Engineer: How does a nanobody grip exposed strands that mix greasy side chains with charged ones? The target is a TonB C-terminal domain-containing protein from Flavobacterium.

Target sequence: MKTIKVLFFMLFSMLGFAQNVEPAASPNTDDNSIYNTSGIEVKPEFPGGLNEFYKYIGKNYKTPNVKGLKGKVFVTFVIEKDGSLSDIKVIRDIGLGTGEEAIRVLKECPKWIPGEQNGQKVRVMYALPISIQLP

Starting nanobody: QVQLQESGGGLVQAGGSLRLSCAASGSLTNNDIPTWYRQAPGKQREWVATMLNGDLIEYASSVEGRFTLSRDNAKNTVYLQMNSLKPEDTAVYYCNLFKNREDYWGQGTQVTVSS

Computed backbone of the complex, before any changes:
Amino acid sequence: MKTIKVLFFMLFSMLGFAQNVEPAASPNTDDNSIYNTSGIEVKPEFPGGLNEFYKYIGKNYKTPNVKGLKGKVFVTFVIEKDGSLSDIKVIRDIGLGTGEEAIRVLKECPKWIPGEQNGQKVRVMYALPISIQLP
Amino acid sequence: QVQLQESGGGLVQAGGSLRLSCAASGSLTNNDIPTWYRQAPGKQREWVATMLNGDLIEYASSVEGRFTLSRDNAKNTVYLQMNSLKPEDTAVYYCNLFKNREDYWGQGTQVTVSS
Repeated sequence: MKTIKVLFFMLFSMLGFAQNVEPAASPNTDDNSIYNTSGIEVKPEFPGGLNEFYKYIGKNYKTPNVKGLKGKVFVTFVIEKDGSLSDIKVIRDIGLGTGEEAIRVLKECPKWIPGEQNGQKVRVMYALPISIQLP
Repeated sequence: QVQLQESGGGLVQAGGSLRLSCAASGSLTNNDIPTWYRQAPGKQREWVATMLNGDLIEYASSVEGRFTLSRDNAKNTVYLQMNSLKPEDTAVYYCNLFKNREDYWGQGTQVTVSS
């Protein structure tokens, strides 16, 4: 009867290398948390403010040539810690390539000023409405 | 993984009001995007209202000024207050939630507006 050996083996197994240890993520890739725009201390911002962002969209967004086309395209994306836009997803479009065009324009977007929480830059989700109203 | 349950539909006379509820089985956060759609018999599904960024609400022009979208995150519930109802608002109303890059749908609730 070797109860001491069983006890050491169980303590060693409770500290087991394969069960409870994961390699630390690289510092460059380890923060997957995504904040929302409400409740964050410093909101992410397009250089020159939101009006400049809408001017960028208006200048670069190509609408289909369809008389009287009217509707709204909703797109989400992540503003990364370096201000780049990622994870761009169309959640509503009105067809005719309007969603794909939103993706193109956002992929070409200048870097934003990232959001901050607790003195640190954070990833923030943003949802953008694009209104289309052609005569 | 998320289940949505609509309620609050029914029969109402023109000019009346109804409040639709959409209860989510999981936590509702400001990054989640709730949307109401409706579908009248023989018609395609029509977008009604969407809440973006937790506080920016977009409405279809046919309902703006009459419908109000809101939510209560503590109850994991989204609401559509429908005032000044018209016979044209008769439809099955569907709750949608865009969460974690996936769409979740409720089963719908019937709204019938009599003249």

Analyst: The structures and binding changes are all computed rather than measured. Numbering runs sequentially along each chain, without an antibody scheme.

Engineer: What would you expect from serine, arginine, valine and glutamate in place of the binder's Asn30, Leu52, Asn53 and Phe98, respectively? The originals touch target Asn36, Ser38, Phe74, Lys89, Ile91, Ala127 and Pro129.

Analyst: Much weaker predicted binding. No reliable pose emerges, and the four changes cannot be judged separately.

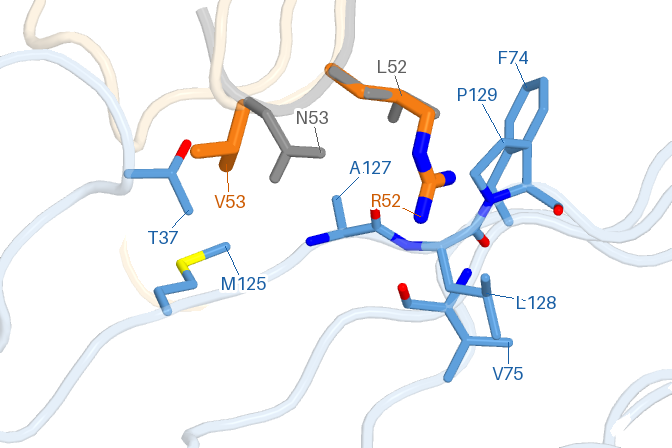
Positions 52 and 53 changed to arginine and valine on the earlier pose near target Phe74 and Ala127 (old side chains gray, new orange, target blue). In every panel, a dashed line is a polar contact in that particular model; the text counts only contacts that most of the models share.

Engineer: Assess proline alone in place of Leu52, which rests against target Phe74, Ala127 and Pro129.

Analyst: It is predicted to lose much affinity, with no dependable placement. Proline probably sacrifices hydrophobic contact and may distort CDR2.

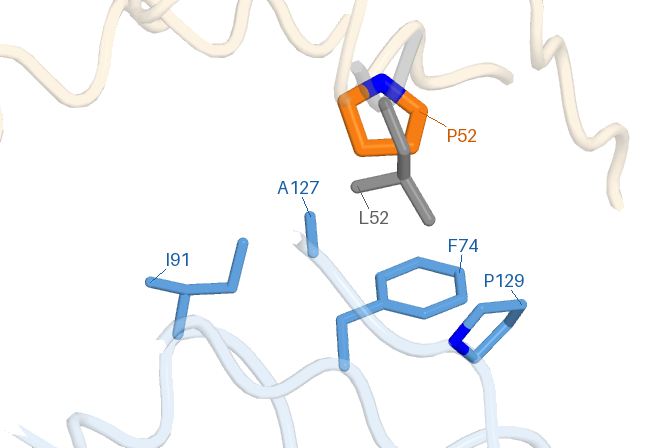
Proline in place of Leu52, overlaid on the earlier pose near target Phe74 and Pro129.

Engineer: With serine in place of Leu52 at that patch, would binding remain the same?

Analyst: No, predicted binding falls steeply, and the pose is uncertain. Serine lacks proline's backbone constraint, so losing leucine's greasy bulk is the likelier shared cause.

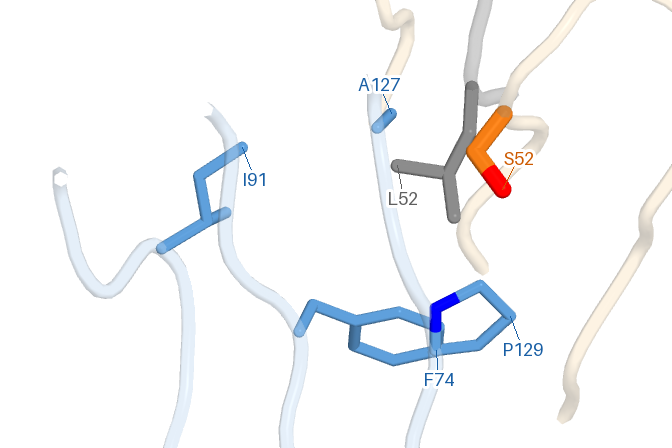
Serine in place of Leu52, near target Phe74 and Pro129.

Engineer: Binder Asn53 hydrogen-bonds to target Ala127's backbone. What would tyrosine in its place do?

Analyst: Greatly weaken predicted binding, leaving no trustworthy pose. The ring may not fit where the small amide meets the strand.

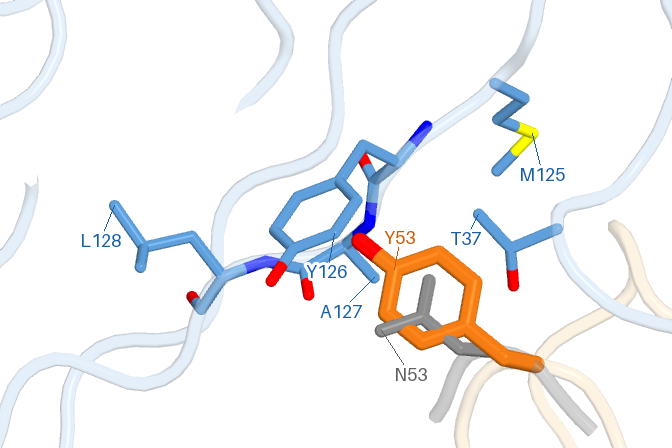
Tyrosine in place of Asn53, overlaid on the earlier pose near target Ala127.

Engineer: Does asparagine in place of Phe98, which lies against target Lys89 and Ile91, gain or lose affinity?

Analyst: It gains in the prediction and becomes the running best. Asparagine only grazes those residues, so the contacts don't explain why.

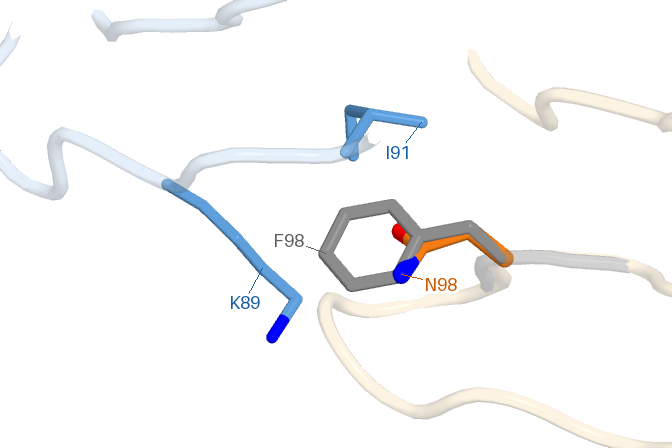
Asparagine in place of Phe98 near target Lys89 and Ile91, with the old binder overlaid.

Engineer: Would binding hold with serine, proline, tryptophan and serine in place of Asn31, Ile33, Leu56 and Asn98? The originals meet target Ile34, Asn36, Ile91, Met125, Pro129 and, faintly, Lys89.

Analyst: No, modelled binding drops sharply, without a credible pose. Losing binder Asn31's hydrogen bonds may contribute, but no change is isolated.

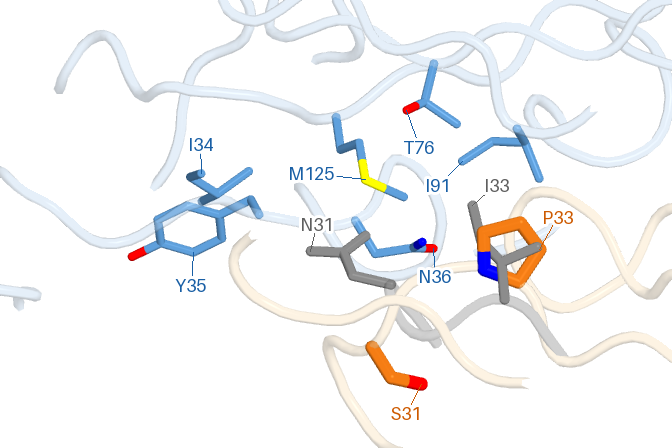
Serine and proline in place of Asn31 and Ile33, on the earlier pose near target Asn36 and Ile91.

Engineer: What would you expect from phenylalanine in place of Gly54, which has no lasting target contact?

Analyst: Stronger predicted binding, making this the running best. The ring only brushes target Ser38, whose hydrogen bond passes from binder Asn30 to Asn53. Binder Ile33 also reaches target Met125, so the benefit may be indirect.

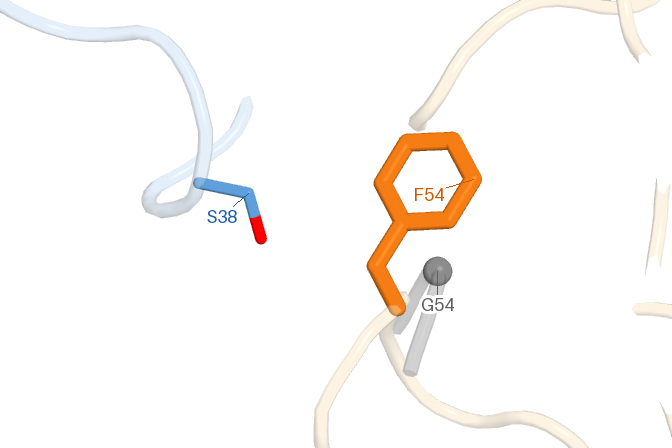
Phenylalanine in place of Gly54, near target Ser38.

Engineer: Assess arginine in place of Asn100, which also lacks a steady partner.

Analyst: Predicted affinity roughly holds, and the change is not kept. Arginine skims target Asp30 and Asp31, probably too loosely for the opposite charges to matter.

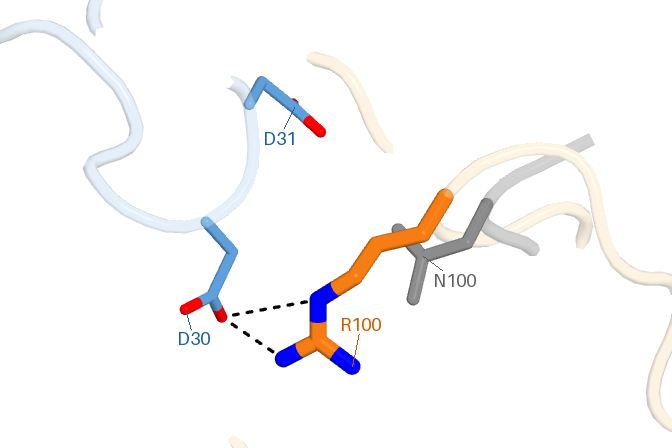
Arginine in place of Asn100, near target Asp30 and Asp31.

Engineer: Would binding stay the same with methionine in place of Asn98, which grazes target Lys89 and Ile91?

Analyst: No, it is predicted to decrease. Methionine settles against both, but binder Glu58 loses target Pro129, which may outweigh the added packing.

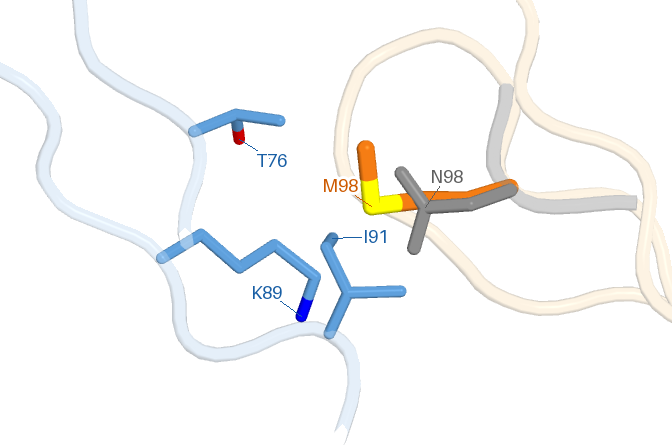
Methionine in place of Asn98, near target Lys89 and Ile91.

Engineer: What would isoleucine do in place of Phe54, which brushes target Ser38?

Analyst: Next to nothing in the prediction, so phenylalanine stays. The pose shifts and binder Asn53 loses its bond to Ser38, which isoleucine also brushes. An aromatic ring seems unnecessary here.

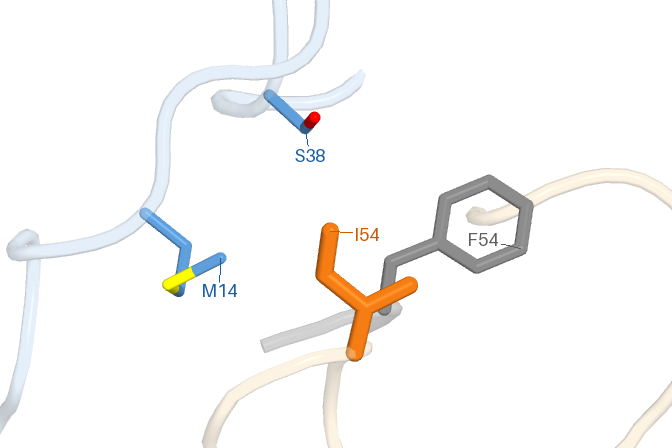
Isoleucine in place of Phe54, near target Met14 and Ser38.

Engineer: Assess aspartates in place of Asn31 and Thr50, methionine in place of Leu52 and tryptophan in place of Leu56. Asn31 meets target Ile34, Asn36 and Met125; the others cover target Phe74, Ala127 and Pro129.

Analyst: A large predicted loss. The binder sits differently: its Asp31 bonds to target Thr37 and Ser38, Asp50 pairs with target Lys72, Met52 touches target Pro129, and Trp56 reaches target Leu50 and Tyr54. These contacts apparently cannot replace the original arrangement.

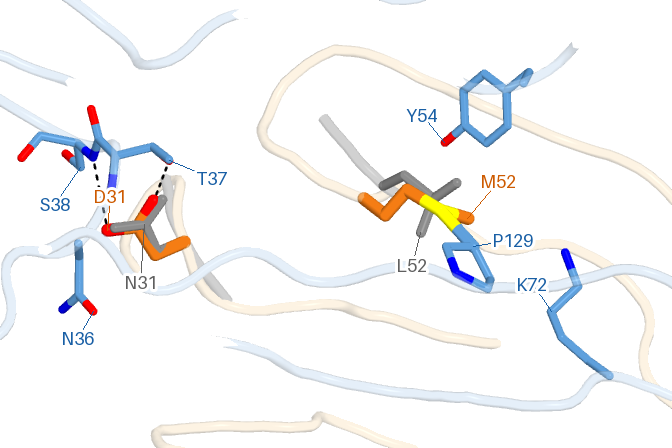
Aspartate and methionine in place of Asn31 and Leu52 near target Thr37 and Pro129, with the old binder overlaid.

Engineer: Binder Asn31 hydrogen-bonds to target Asn36 and Ile34's backbone. If tyrosine in its place were the only difference, would binding hold?

Analyst: No, computed binding falls greatly. Tyrosine keeps the backbone bond and touches target Tyr35, but loses the Asn36 bond. The pose shifts and neighboring contacts disappear, suggesting excess bulk.

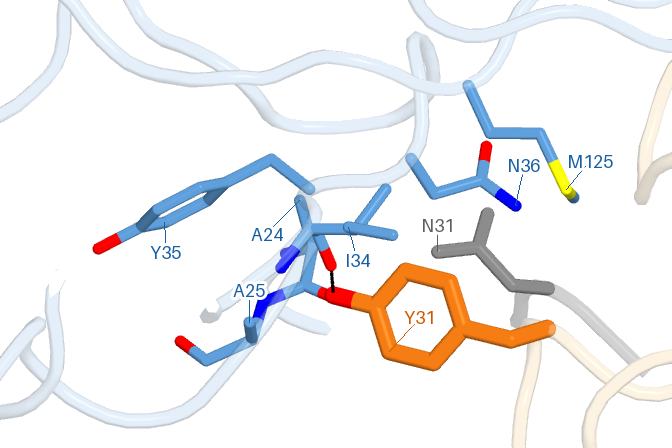
Tyrosine in place of Asn31, near target Ile34, Tyr35 and Asn36.

Engineer: What would tyrosine do in place of Glu58, which forms a salt bridge with target Lys72 and touches target Phe74 and Pro129?

Analyst: Severely weaken predicted binding, with no convincing pose. Losing the charge pair is a plausible cause in this background.

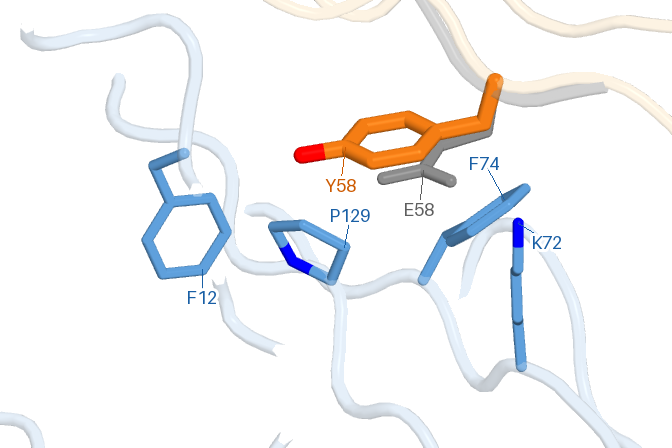
Tyrosine in place of Glu58, overlaid on the earlier pose near target Lys72 and Phe74.

Engineer: Assess valine, threonine, aspartate and tyrosine in place of Ile33, Pro34, Glu58 and Asn98. Ile33 touches target Ile91 and Met125, Pro34 has no steady partner, Glu58 makes that salt bridge, and Asn98 grazes target Lys89 and Ile91.

Analyst: Expected affinity drops heavily, and the placement is unresolved. Shorter side chains at binder positions 33 and 58 might miss their partners, though any of the four could be responsible.

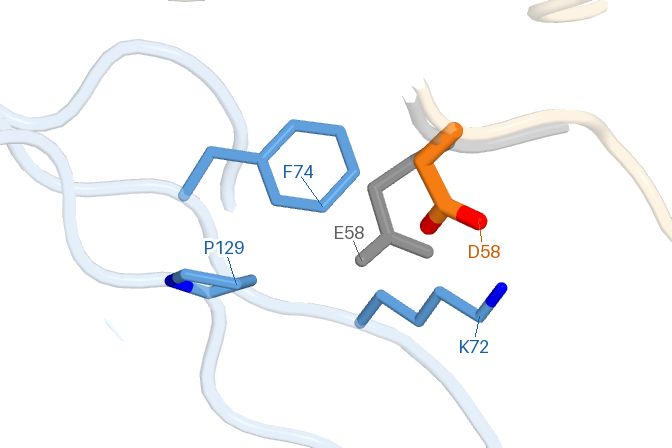
Aspartate in place of Glu58, overlaid on the earlier pose near target Lys72.

Engineer: Would binding remain the same with tyrosine, phenylalanine, histidine and lysine in place of Glu58, Asn98, Lys99 and Asp103? The first two have the contacts just described; the others have no stable ones.

Analyst: No, it is predicted to increase, and this variant becomes the running best. In a shifted pose, binder Tyr58 lies against target Lys72, Phe74 and Pro129, and binder Phe98 against target Thr76, Lys89, Ile91 and Met125. Binder Lys103 bonds to target Val90's backbone and touches Ile91, while binder His99 stays unengaged. Tyr58 alone and Phe98 were both disfavored earlier, so their value seems to depend on the accompanying changes and pose.

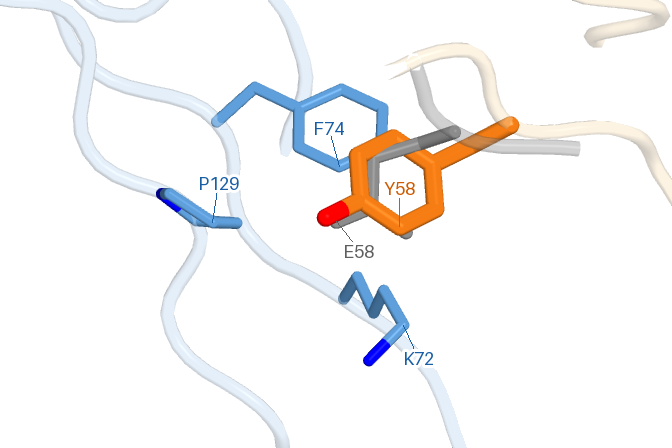
Tyrosine in place of Glu58, near target Lys72, Phe74 and Pro129.

Engineer: What would you expect from aspartate in place of Asn31, which still bonds to target Ile34 and Asn36?

Analyst: Weaker predicted binding. Aspartate touches target Asn36 and Met125 but loses both hydrogen bonds, probably because it matches asparagine's size without its donor group.

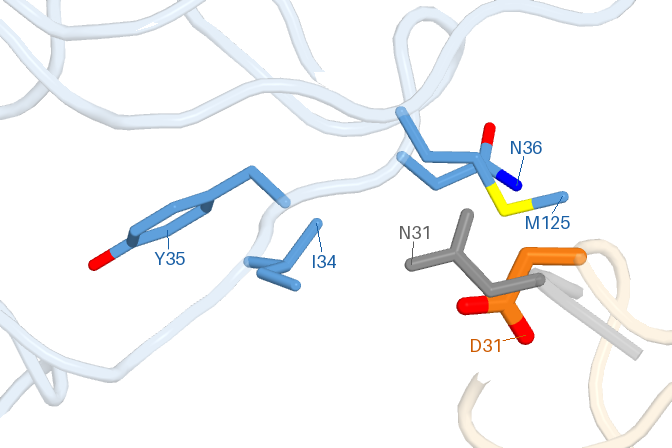
Aspartate in place of Asn31, near target Ile34, Asn36 and Met125.

Engineer: Does phenylalanine in place of Asn31, at that same target loop, gain or lose affinity?

Analyst: It is predicted to lose. The ring contacts target Ile34, Tyr35, Asn36 and Met125, but the hydrogen bonds and some neighboring contacts vanish. Packing seems a poor substitute for the amide.

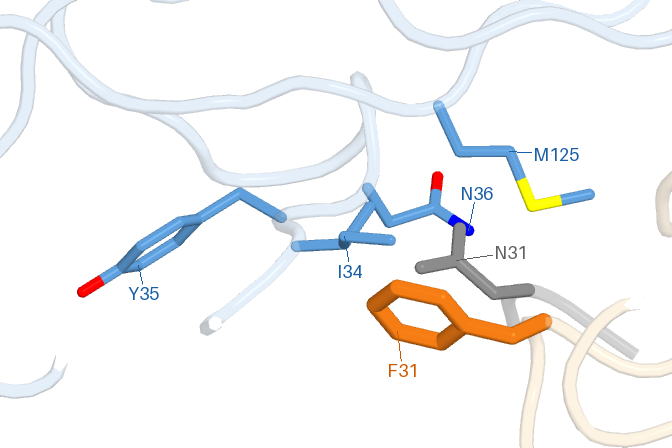
Phenylalanine in place of Asn31, near target Ile34, Tyr35 and Asn36.

Engineer: Which design is best overall?

Analyst: The one carrying Phe54, Tyr58, His99 and Lys103, with Phe98 restored. Its interface is confidently modelled, and its predicted binding is far better than the start's.

Final sequence: QVQLQESGGGLVQAGGSLRLSCAASGSLTNNDIPTWYRQAPGKQREWVATMLNFDLIYYASSVEGRFTLSRDNAKNTVYLQMNSLKPEDTAVYYCNLFHNREKYWGQGTQVTVSS

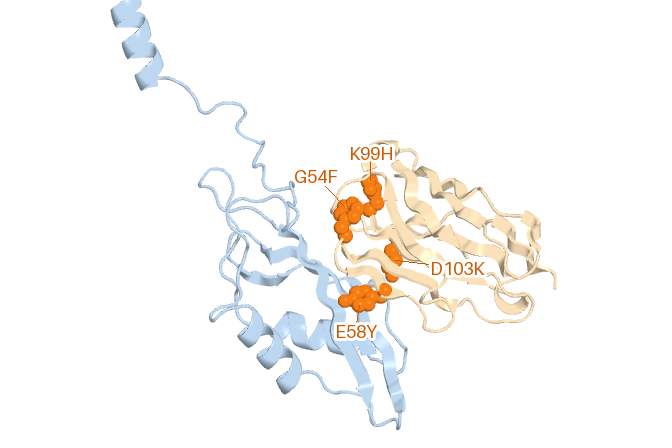
The final complex, target pale blue and binder pale orange, with side chains differing from the start as orange spheres.

Engineer: What does this target want from a binder?

Analyst: The predictions favor leucine at binder position 52 against target Phe74, Ala127 and Pro129, a patch shared with binder Trp47, Thr50, Leu56 and Tyr58. They also favor a small, neutral amide at binder position 31, bonding to target Ile34 and Asn36. Binder Ile33 and Phe98 cover target Ile91 and Met125, while binder Arg101 and Lys103 reach target Asp87 and Val90's backbone. Tyr58 and Phe98 are favored only as a set with His99 and Lys103.

The predictions argue against proline or serine at binder position 52, rings or aspartate at 31, tyrosine at 53, and trading the Glu58 salt bridge for tyrosine alone.